Client: The target is an outer membrane fibronectin-binding protein from Myxococcota, possibly just one domain of it: MNAAAAPVAAEAPQKIKHARLKGDHIEIDEKIQFAVNADTILSSSDSLLGEIVDTIKENPQIKKIEVQGHASSEGDPGRNKTLSDLRAKAVVAALVGRGVDAKILTAKGFGSSKPVADNNSEDGREKNRRVEFVILDPASKDAAAAPASANKQKAAGPNDTRTP

The starting design is a 78-residue minibinder: MYFVIMFRLKGGKYLLRIKEYGGPVEEVNLTYPENLSVEEVRKEVIKFLERKYPGKEVLLLSEFEETSMFVVQEKENQ

The two are predicted to dock like this:
Amino acid sequence: MNAAAAPVAAEAPQKIKHARLKGDHIEIDEKIQFAVNADTILSSSDSLLGEIVDTIKENPQIKKIEVQGHASSEGDPGRNKTLSDLRAKAVVAALVGRGVDAKILTAKGFGSSKPVADNNSEDGREKNRRVEFVILDPASKDAAAAPASANKQKAAGPNDTRTP
Amino acid sequence: MYFVIMFRLKGGKYLLRIKEYGGPVEEVNLTYPENLSVEEVRKEVIKFLERKYPGKEVLLLSEFEETSMFVVQEKENQ
Repeated sequence: MNAAAAPVAAEAPQKIKHARLKGDHIEIDEKIQFAVNADTILSSSDSLLGEIVDTIKENPQIKKIEVQGHASSEGDPGRNKTLSDLRAKAVVAALVGRGVDAKILTAKGFGSSKPVADNNSEDGREKNRRVEFVILDPASKDAAAAPASANKQKAAGPNDTRTP
Repeated sequence: MYFVIMFRLKGGKYLLRIKEYGGPVEEVNLTYPENLSVEEVRKEVIKFLERKYPGKEVLLLSEFEETSMFVVQEKENQ
């Protein structure tokens, strides 16, 4: 670190967030965990769900979010689509239960149609079993062109957050 | 509040899985004439849920071919 006389000690705000608004997505550093072949969300994901809720509440311009479920390709494609859809619905239920307005949420399952890893390994299948959060409203497209902090006047510097 | 998933089955049969937030799951079997559209059945299910949970509102959150999701929650108006 060229400007710092010493490394930032302990990076004081350690891993501040695992969820954040980025473009037209809520980006998450971890995946939501489910019981095997089920739509039950494991309690290990409670903290991440809370951060997703906080992200939504911090960005009241968000008017529509599609919670997208994805599954591995194990077994029948129709079952995979149903399971991924139930998982997306379970996440919607978890967010609503934590205070997110039900009217801004919808759920859609994609089954195994959009893999991000090799379905021939258990590690790849685990990566494919994921949930994504896509922002559908026009404000998210404007937010992608403008900084997430709509108060860019306060950060009047170098045209702001996009170009650190 | 309650989260309800309606599964469309054969022969005009429907299964509601009703999960109370922080509570138990209940299953309800309903049968409607086969000539009713899914949209008409959904309206009947809303009425059923309104009777089962008086004083609350029923919102449709998701419709996906063979399943629908409703939430039963507090009304905004008194």

How does it sit?

Consultant: All structures and binding effects here are computed rather than measured, and may be mistaken. The binder lays its strands across a target helix and the neighbouring strand. Its F3, I5, F7 and M69 cover the helix from L86 to V96, while L59, L61 and S62 lie along target A102 to A107. Binder R17 forms a salt bridge with target D39. This design is our first baseline.

Client: Would L61T be expected to raise or lower predicted binding?

Consultant: Lower it sharply, most likely. L61, on the binder's fourth strand, rests against target A102, and the mutant finds no reliable pose. Threonine is shorter and more polar, so it probably covers that small nonpolar patch poorly.

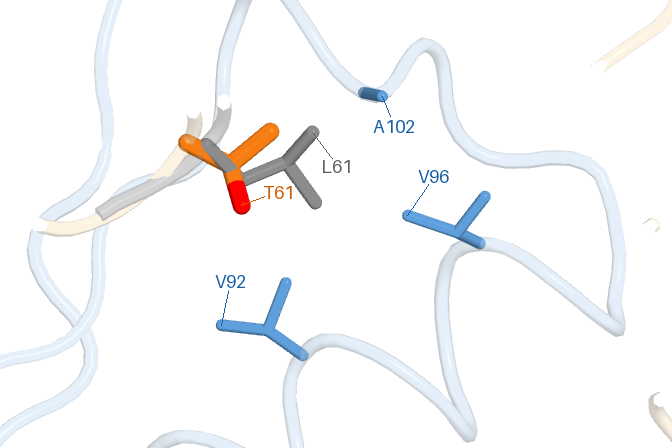
L61T near target V92, V96 and A102, with the old side chain gray, the new one orange and target residues blue. In every panel, a dashed line is a polar contact in that particular model; only those that persist from model to model count as bonds in the text.

Client: Does F7W weaken or strengthen predicted binding?

Consultant: It weakens it, by prediction. F7, on the first strand, leans on target L86, and with tryptophan the binder's placement becomes uncertain. The larger ring may not fit there.

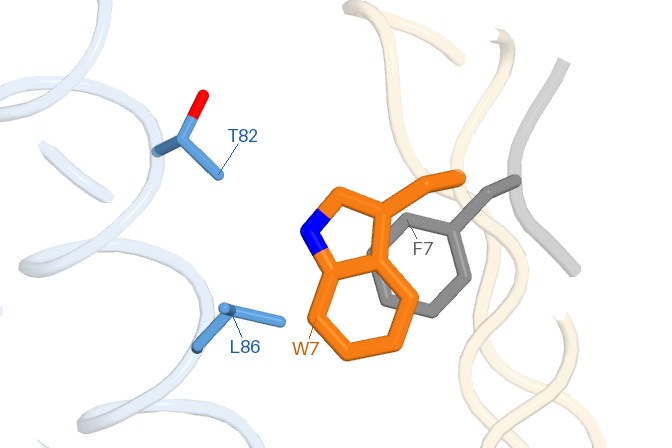
F7W with target T82 and L86.

Client: True or false: a mutant with S62E, M69Q and V71F would outperform the baseline.

Consultant: False, it is predicted to fall far short, with no convincing pose. S62 hydrogen-bonds to target K89 and the backbone of A107, M69 lies against target K89, V92 and A93, and V71 grazes target A102. Crowding or lost nonpolar contact could be responsible, but no swap can be singled out.

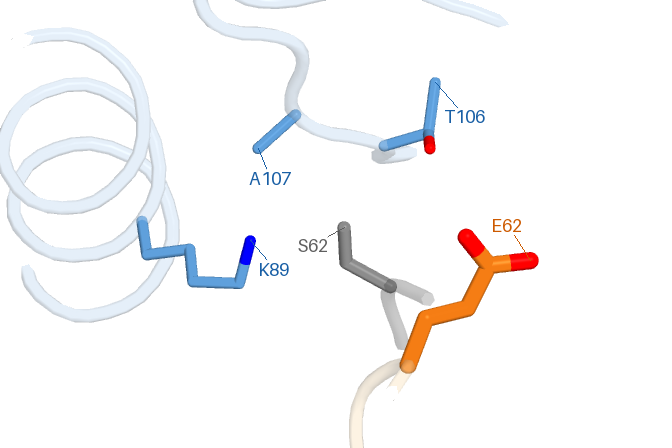
S62E laid onto the earlier pose, with target K89, T106 and A107.

Client: My colleague thinks the L59N, M69I, E76L mutant would be predicted to bind more poorly. Is that so?

Consultant: The predictions agree, by a wide margin. No dependable pose emerges. Asparagine shortens and polarizes the side chain resting on target K103, isoleucine puts a branch where flexible methionine meets the helix, and E76 has no steady contact to lose. Their effects cannot be separated.

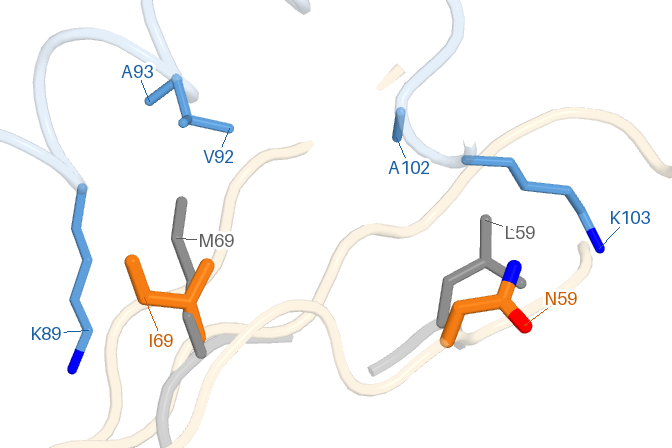
M69I and L59N with target K89, V92, A93, A102 and K103.

Client: Is T67Q likely to make the binder stickier?

Consultant: No, likely far less sticky. T67, on the fifth strand, hydrogen-bonds to target D85 and K89, and the mutant has no settled placement. Glutamine can also hydrogen-bond, but it probably reaches too far.

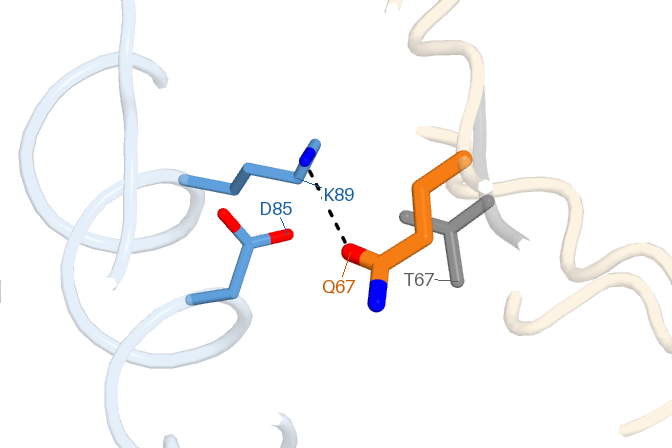
T67Q with target D85 and K89.

Client: Is modelled binding impaired by F3E, F7L and M69R together?

Consultant: Yes, severely, in the prediction, and no clear pose remains. Charges replace F3, which covers target A93 and V96, and M69, which covers target V92, while the side chain on target L86 shrinks. Burying charge against a nonpolar face is a plausible cause.

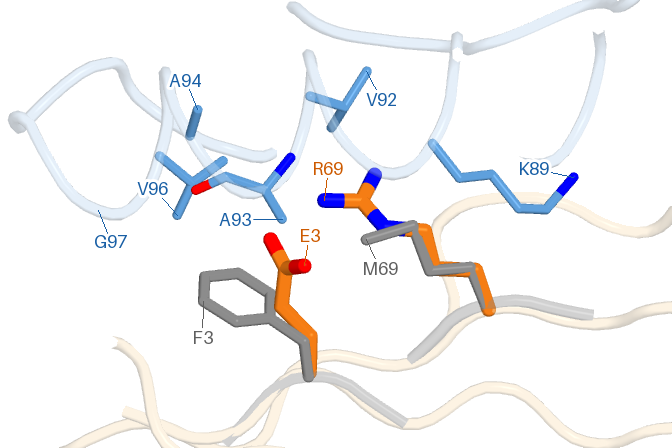
M69R and F3E laid onto the earlier pose, with target K89, V92, A93, A94, V96 and G97.

Client: Would Y21T raise or lower predicted binding?

Consultant: Neither; it is expected to leave binding about unchanged. Y21 touches target G97 from a loop, and threonine makes no lasting contact, so that touch seems dispensable. The baseline keeps tyrosine.

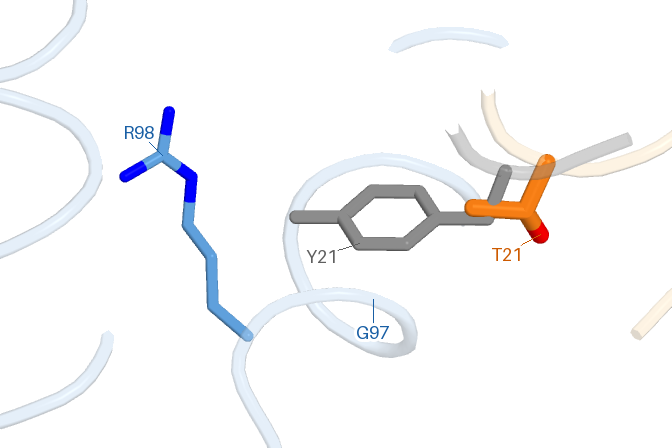
Y21T with target G97 and R98.

Client: Does G22R weaken or strengthen it?

Consultant: It strengthens predicted binding and joins the baseline. Neither residue at this loop position steadily touches the target, so contacts don't explain the gain.

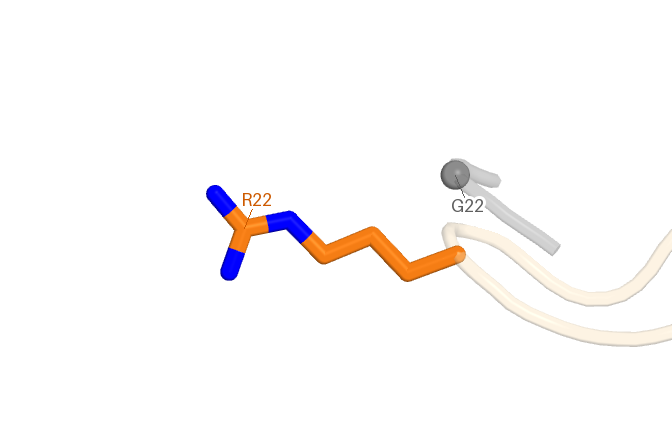
G22R, with no target residue near enough to draw.

Client: True or false: E66D would outperform this baseline.

Consultant: False, it is expected to underperform. E66, in a loop, brushes target T82, and the shorter aspartate does not. Binder L59 also loses contact with target K103, which may contribute.

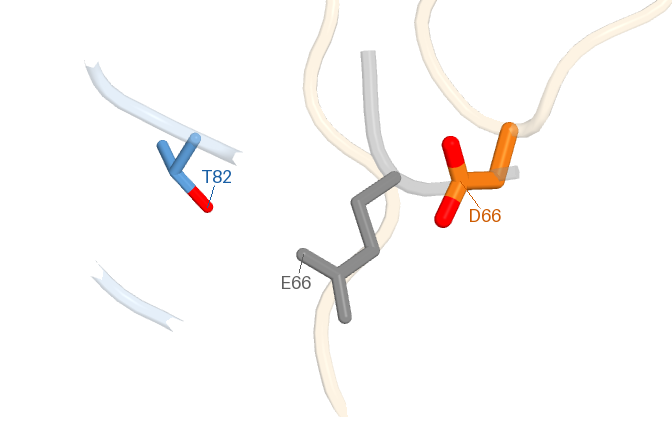
E66D with target T82.

Client: My colleague expects poorer binding from V25M, F64D and E66D combined. Do you agree?

Consultant: No, this mutant is predicted to bind more strongly, and all three swaps enter the baseline. The pose shifts. F64 lies against target K81 and D85, whereas D64 forms a salt bridge with K81, despite the like charge of D85 nearby. M25 and D66 make no steady contact. Since E66D alone fares worse, the bridge is a tempting explanation, but F64D is never isolated.

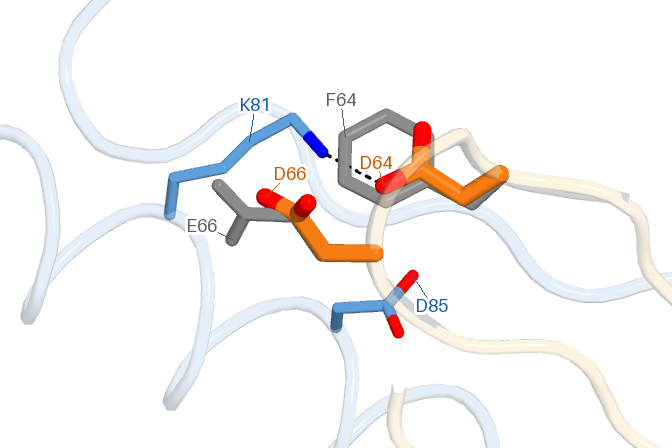
F64D and E66D, the old binder laid onto the new pose, with target K81 and D85.

Client: Are L30I, L59K and S62L together likely to make it stickier?

Consultant: No, likely much less sticky, with no trustworthy pose. L30 is not a steady contact. Lysine at 59 would put positive charge beside target K103, and leucine at 62 lacks the hydroxyl for bonding to the backbone of target A107. Either could hurt.

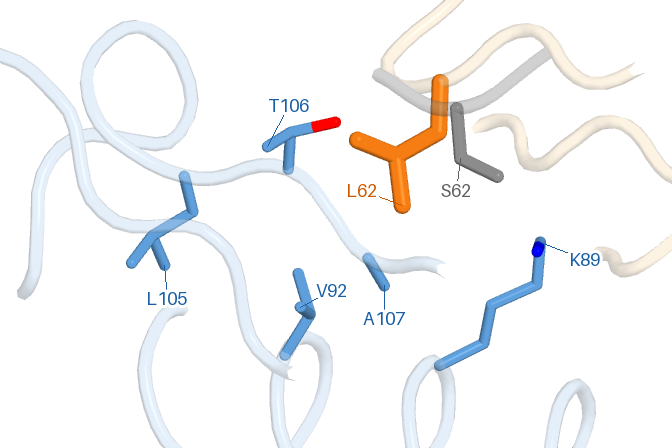
S62L with target K89, V92, L105, T106 and A107.

Client: Is predicted binding impaired by M69D?

Consultant: Yes, heavily, as modelled, and the binder no longer docks convincingly. Aspartate might seem a partner for target K89, but methionine also covers target V92 and A93. A short, charged side chain probably suits that nonpolar patch badly.

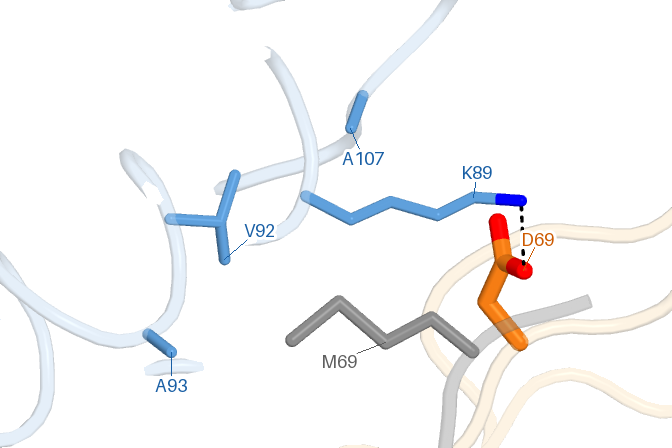
M69D with target K89, V92, A93 and A107.

Client: Would F48V raise or lower computed binding?

Consultant: Neither, most likely. The pose moves, but this position on the binder's helix has no steady target contact with either residue. The baseline stands.

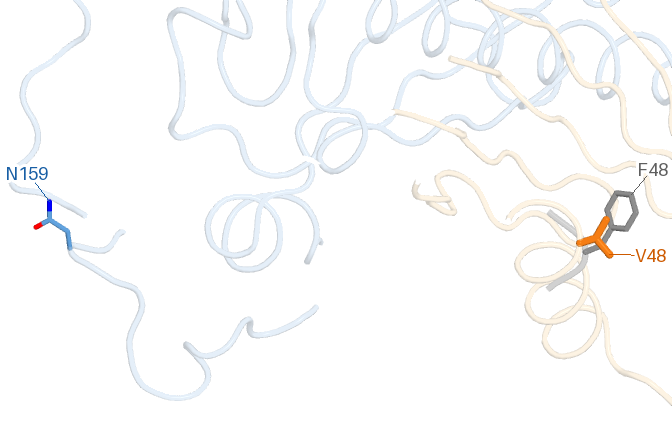
F48V with target N159.

Client: Does M69F weaken or strengthen modelled binding?

Consultant: It strengthens it, by prediction, and is carried forward. The ring rests on target K89 and V92, giving up A93. As the pose shifts, binder I5 leaves target L86, S62 loses its bond to target A107, and T67 loses its bond to target D85. Perhaps a flat ring fits the lysine's hydrocarbon stem and the valine well enough to outweigh those losses.

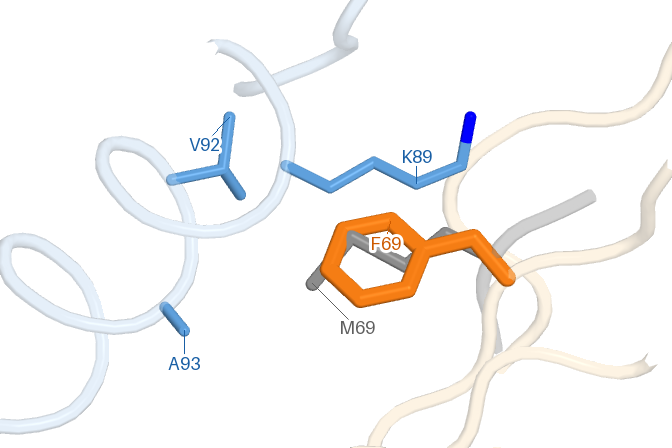
M69F with target K89, V92 and A93.

Client: True or false: F7Y with V71A would outperform that.

Consultant: False, it is predicted to do far worse. Tyrosine only skims target L86, alanine loses valine's light touch on target V96 and A102, and binder T67 no longer bonds to target K89. Looser packing may be the cause, though the swaps aren't separated.

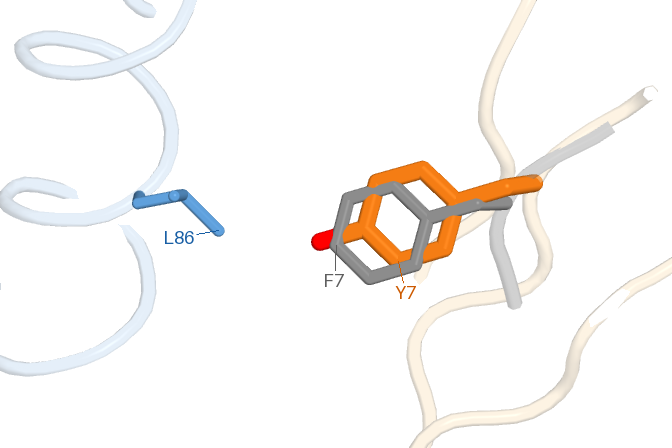
F7Y with target L86.

Client: My colleague suspects a mutant with F3W, I5D and R17K would be predicted to bind more poorly. Your opinion?

Consultant: Much more poorly, the predictions say, with no credible pose. Tryptophan adds bulk over target A93 and V96, aspartate replaces the isoleucine's nonpolar contact with target K89, and lysine keeps the charge but changes the reach toward target D39. Any of them could contribute.

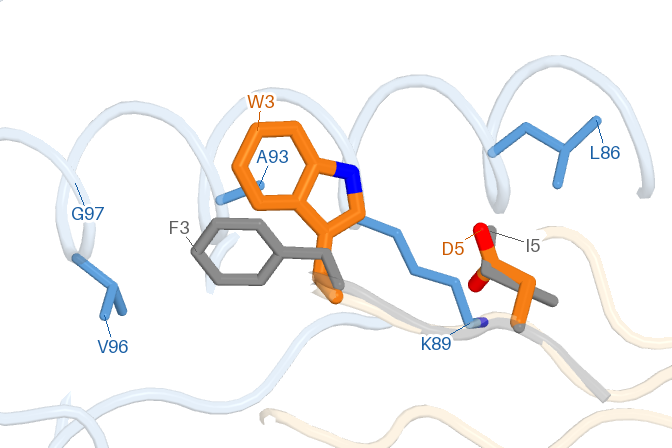
F3W and I5D laid onto the earlier pose, with target L86, K89, A93, V96 and G97.

Client: Is E27F with L49I likely to make the binder stickier?

Consultant: Yes, likely stickier, and both join the baseline. Neither position, on the third strand and the helix respectively, steadily contacts the target. Binder S62 regains its bond to the backbone of target A107, so the benefit may be indirect.

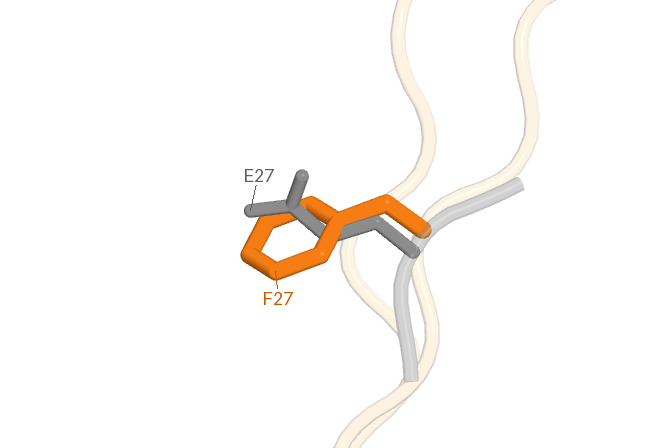
E27F, with no target residue close enough to show.

Client: Is computed binding impaired by I5M?

Consultant: Yes, predicted binding drops steeply. Methionine touches target L86 as well as K89, but the S62 bond to target A107 and the D64 bridge to target K81 both disappear. The longer side chain may nudge the sheet out of position.

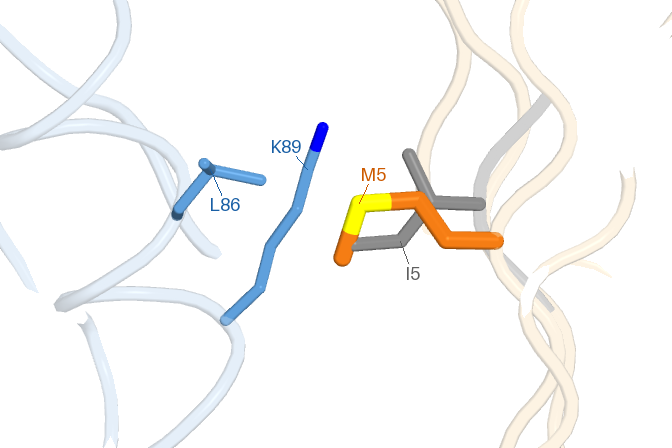
I5M with target L86 and K89.

Client: Which design comes out best?

Consultant: The one carrying G22R, V25M, E27F, L49I, F64D, E66D and M69F. It has a confidently modelled interface and is predicted to bind far better than the start: MYFVIMFRLKGGKYLLRIKEYRGPMEFVNLTYPENLSVEEVRKEVIKFIERKYPGKEVLLLSEDEDTSFFVVQEKENQ

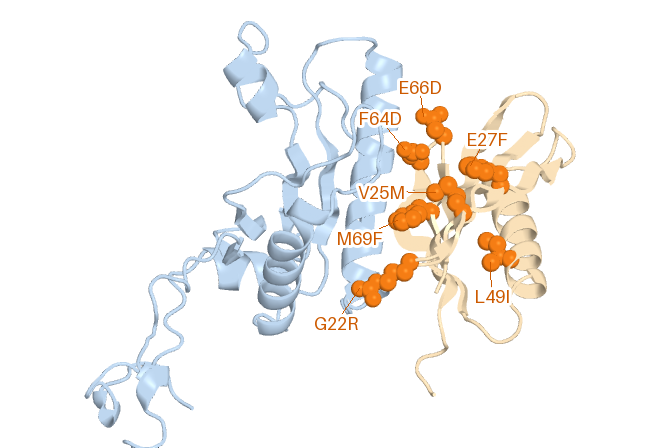
The final complex, target pale blue and binder pale orange, with side chains changed from the start as orange spheres.

Client: So what does this target want from a binder?

Consultant: The predictions favor closely fitted nonpolar side chains over the target's helix: F3 on A93 and V96, I5 on K89, F7 on L86, and F69 on K89 and V92. Beside them, binder L61 covers target A102 and makes a backbone hydrogen bond to T106, while binder L59 rests on target K103.

They also favor small hydroxyl side chains at 62 and 67, bonding to target A107 and K89. Charged pairs complete the best design: binder R17, D64 and E76 with target D39, K81 and K103, although none is shown to help alone.

They disfavor aspartate at 69, threonine at 61, and longer or bulkier residues at 5, 7 and 67. An added contact is not worth having if it appears to displace others.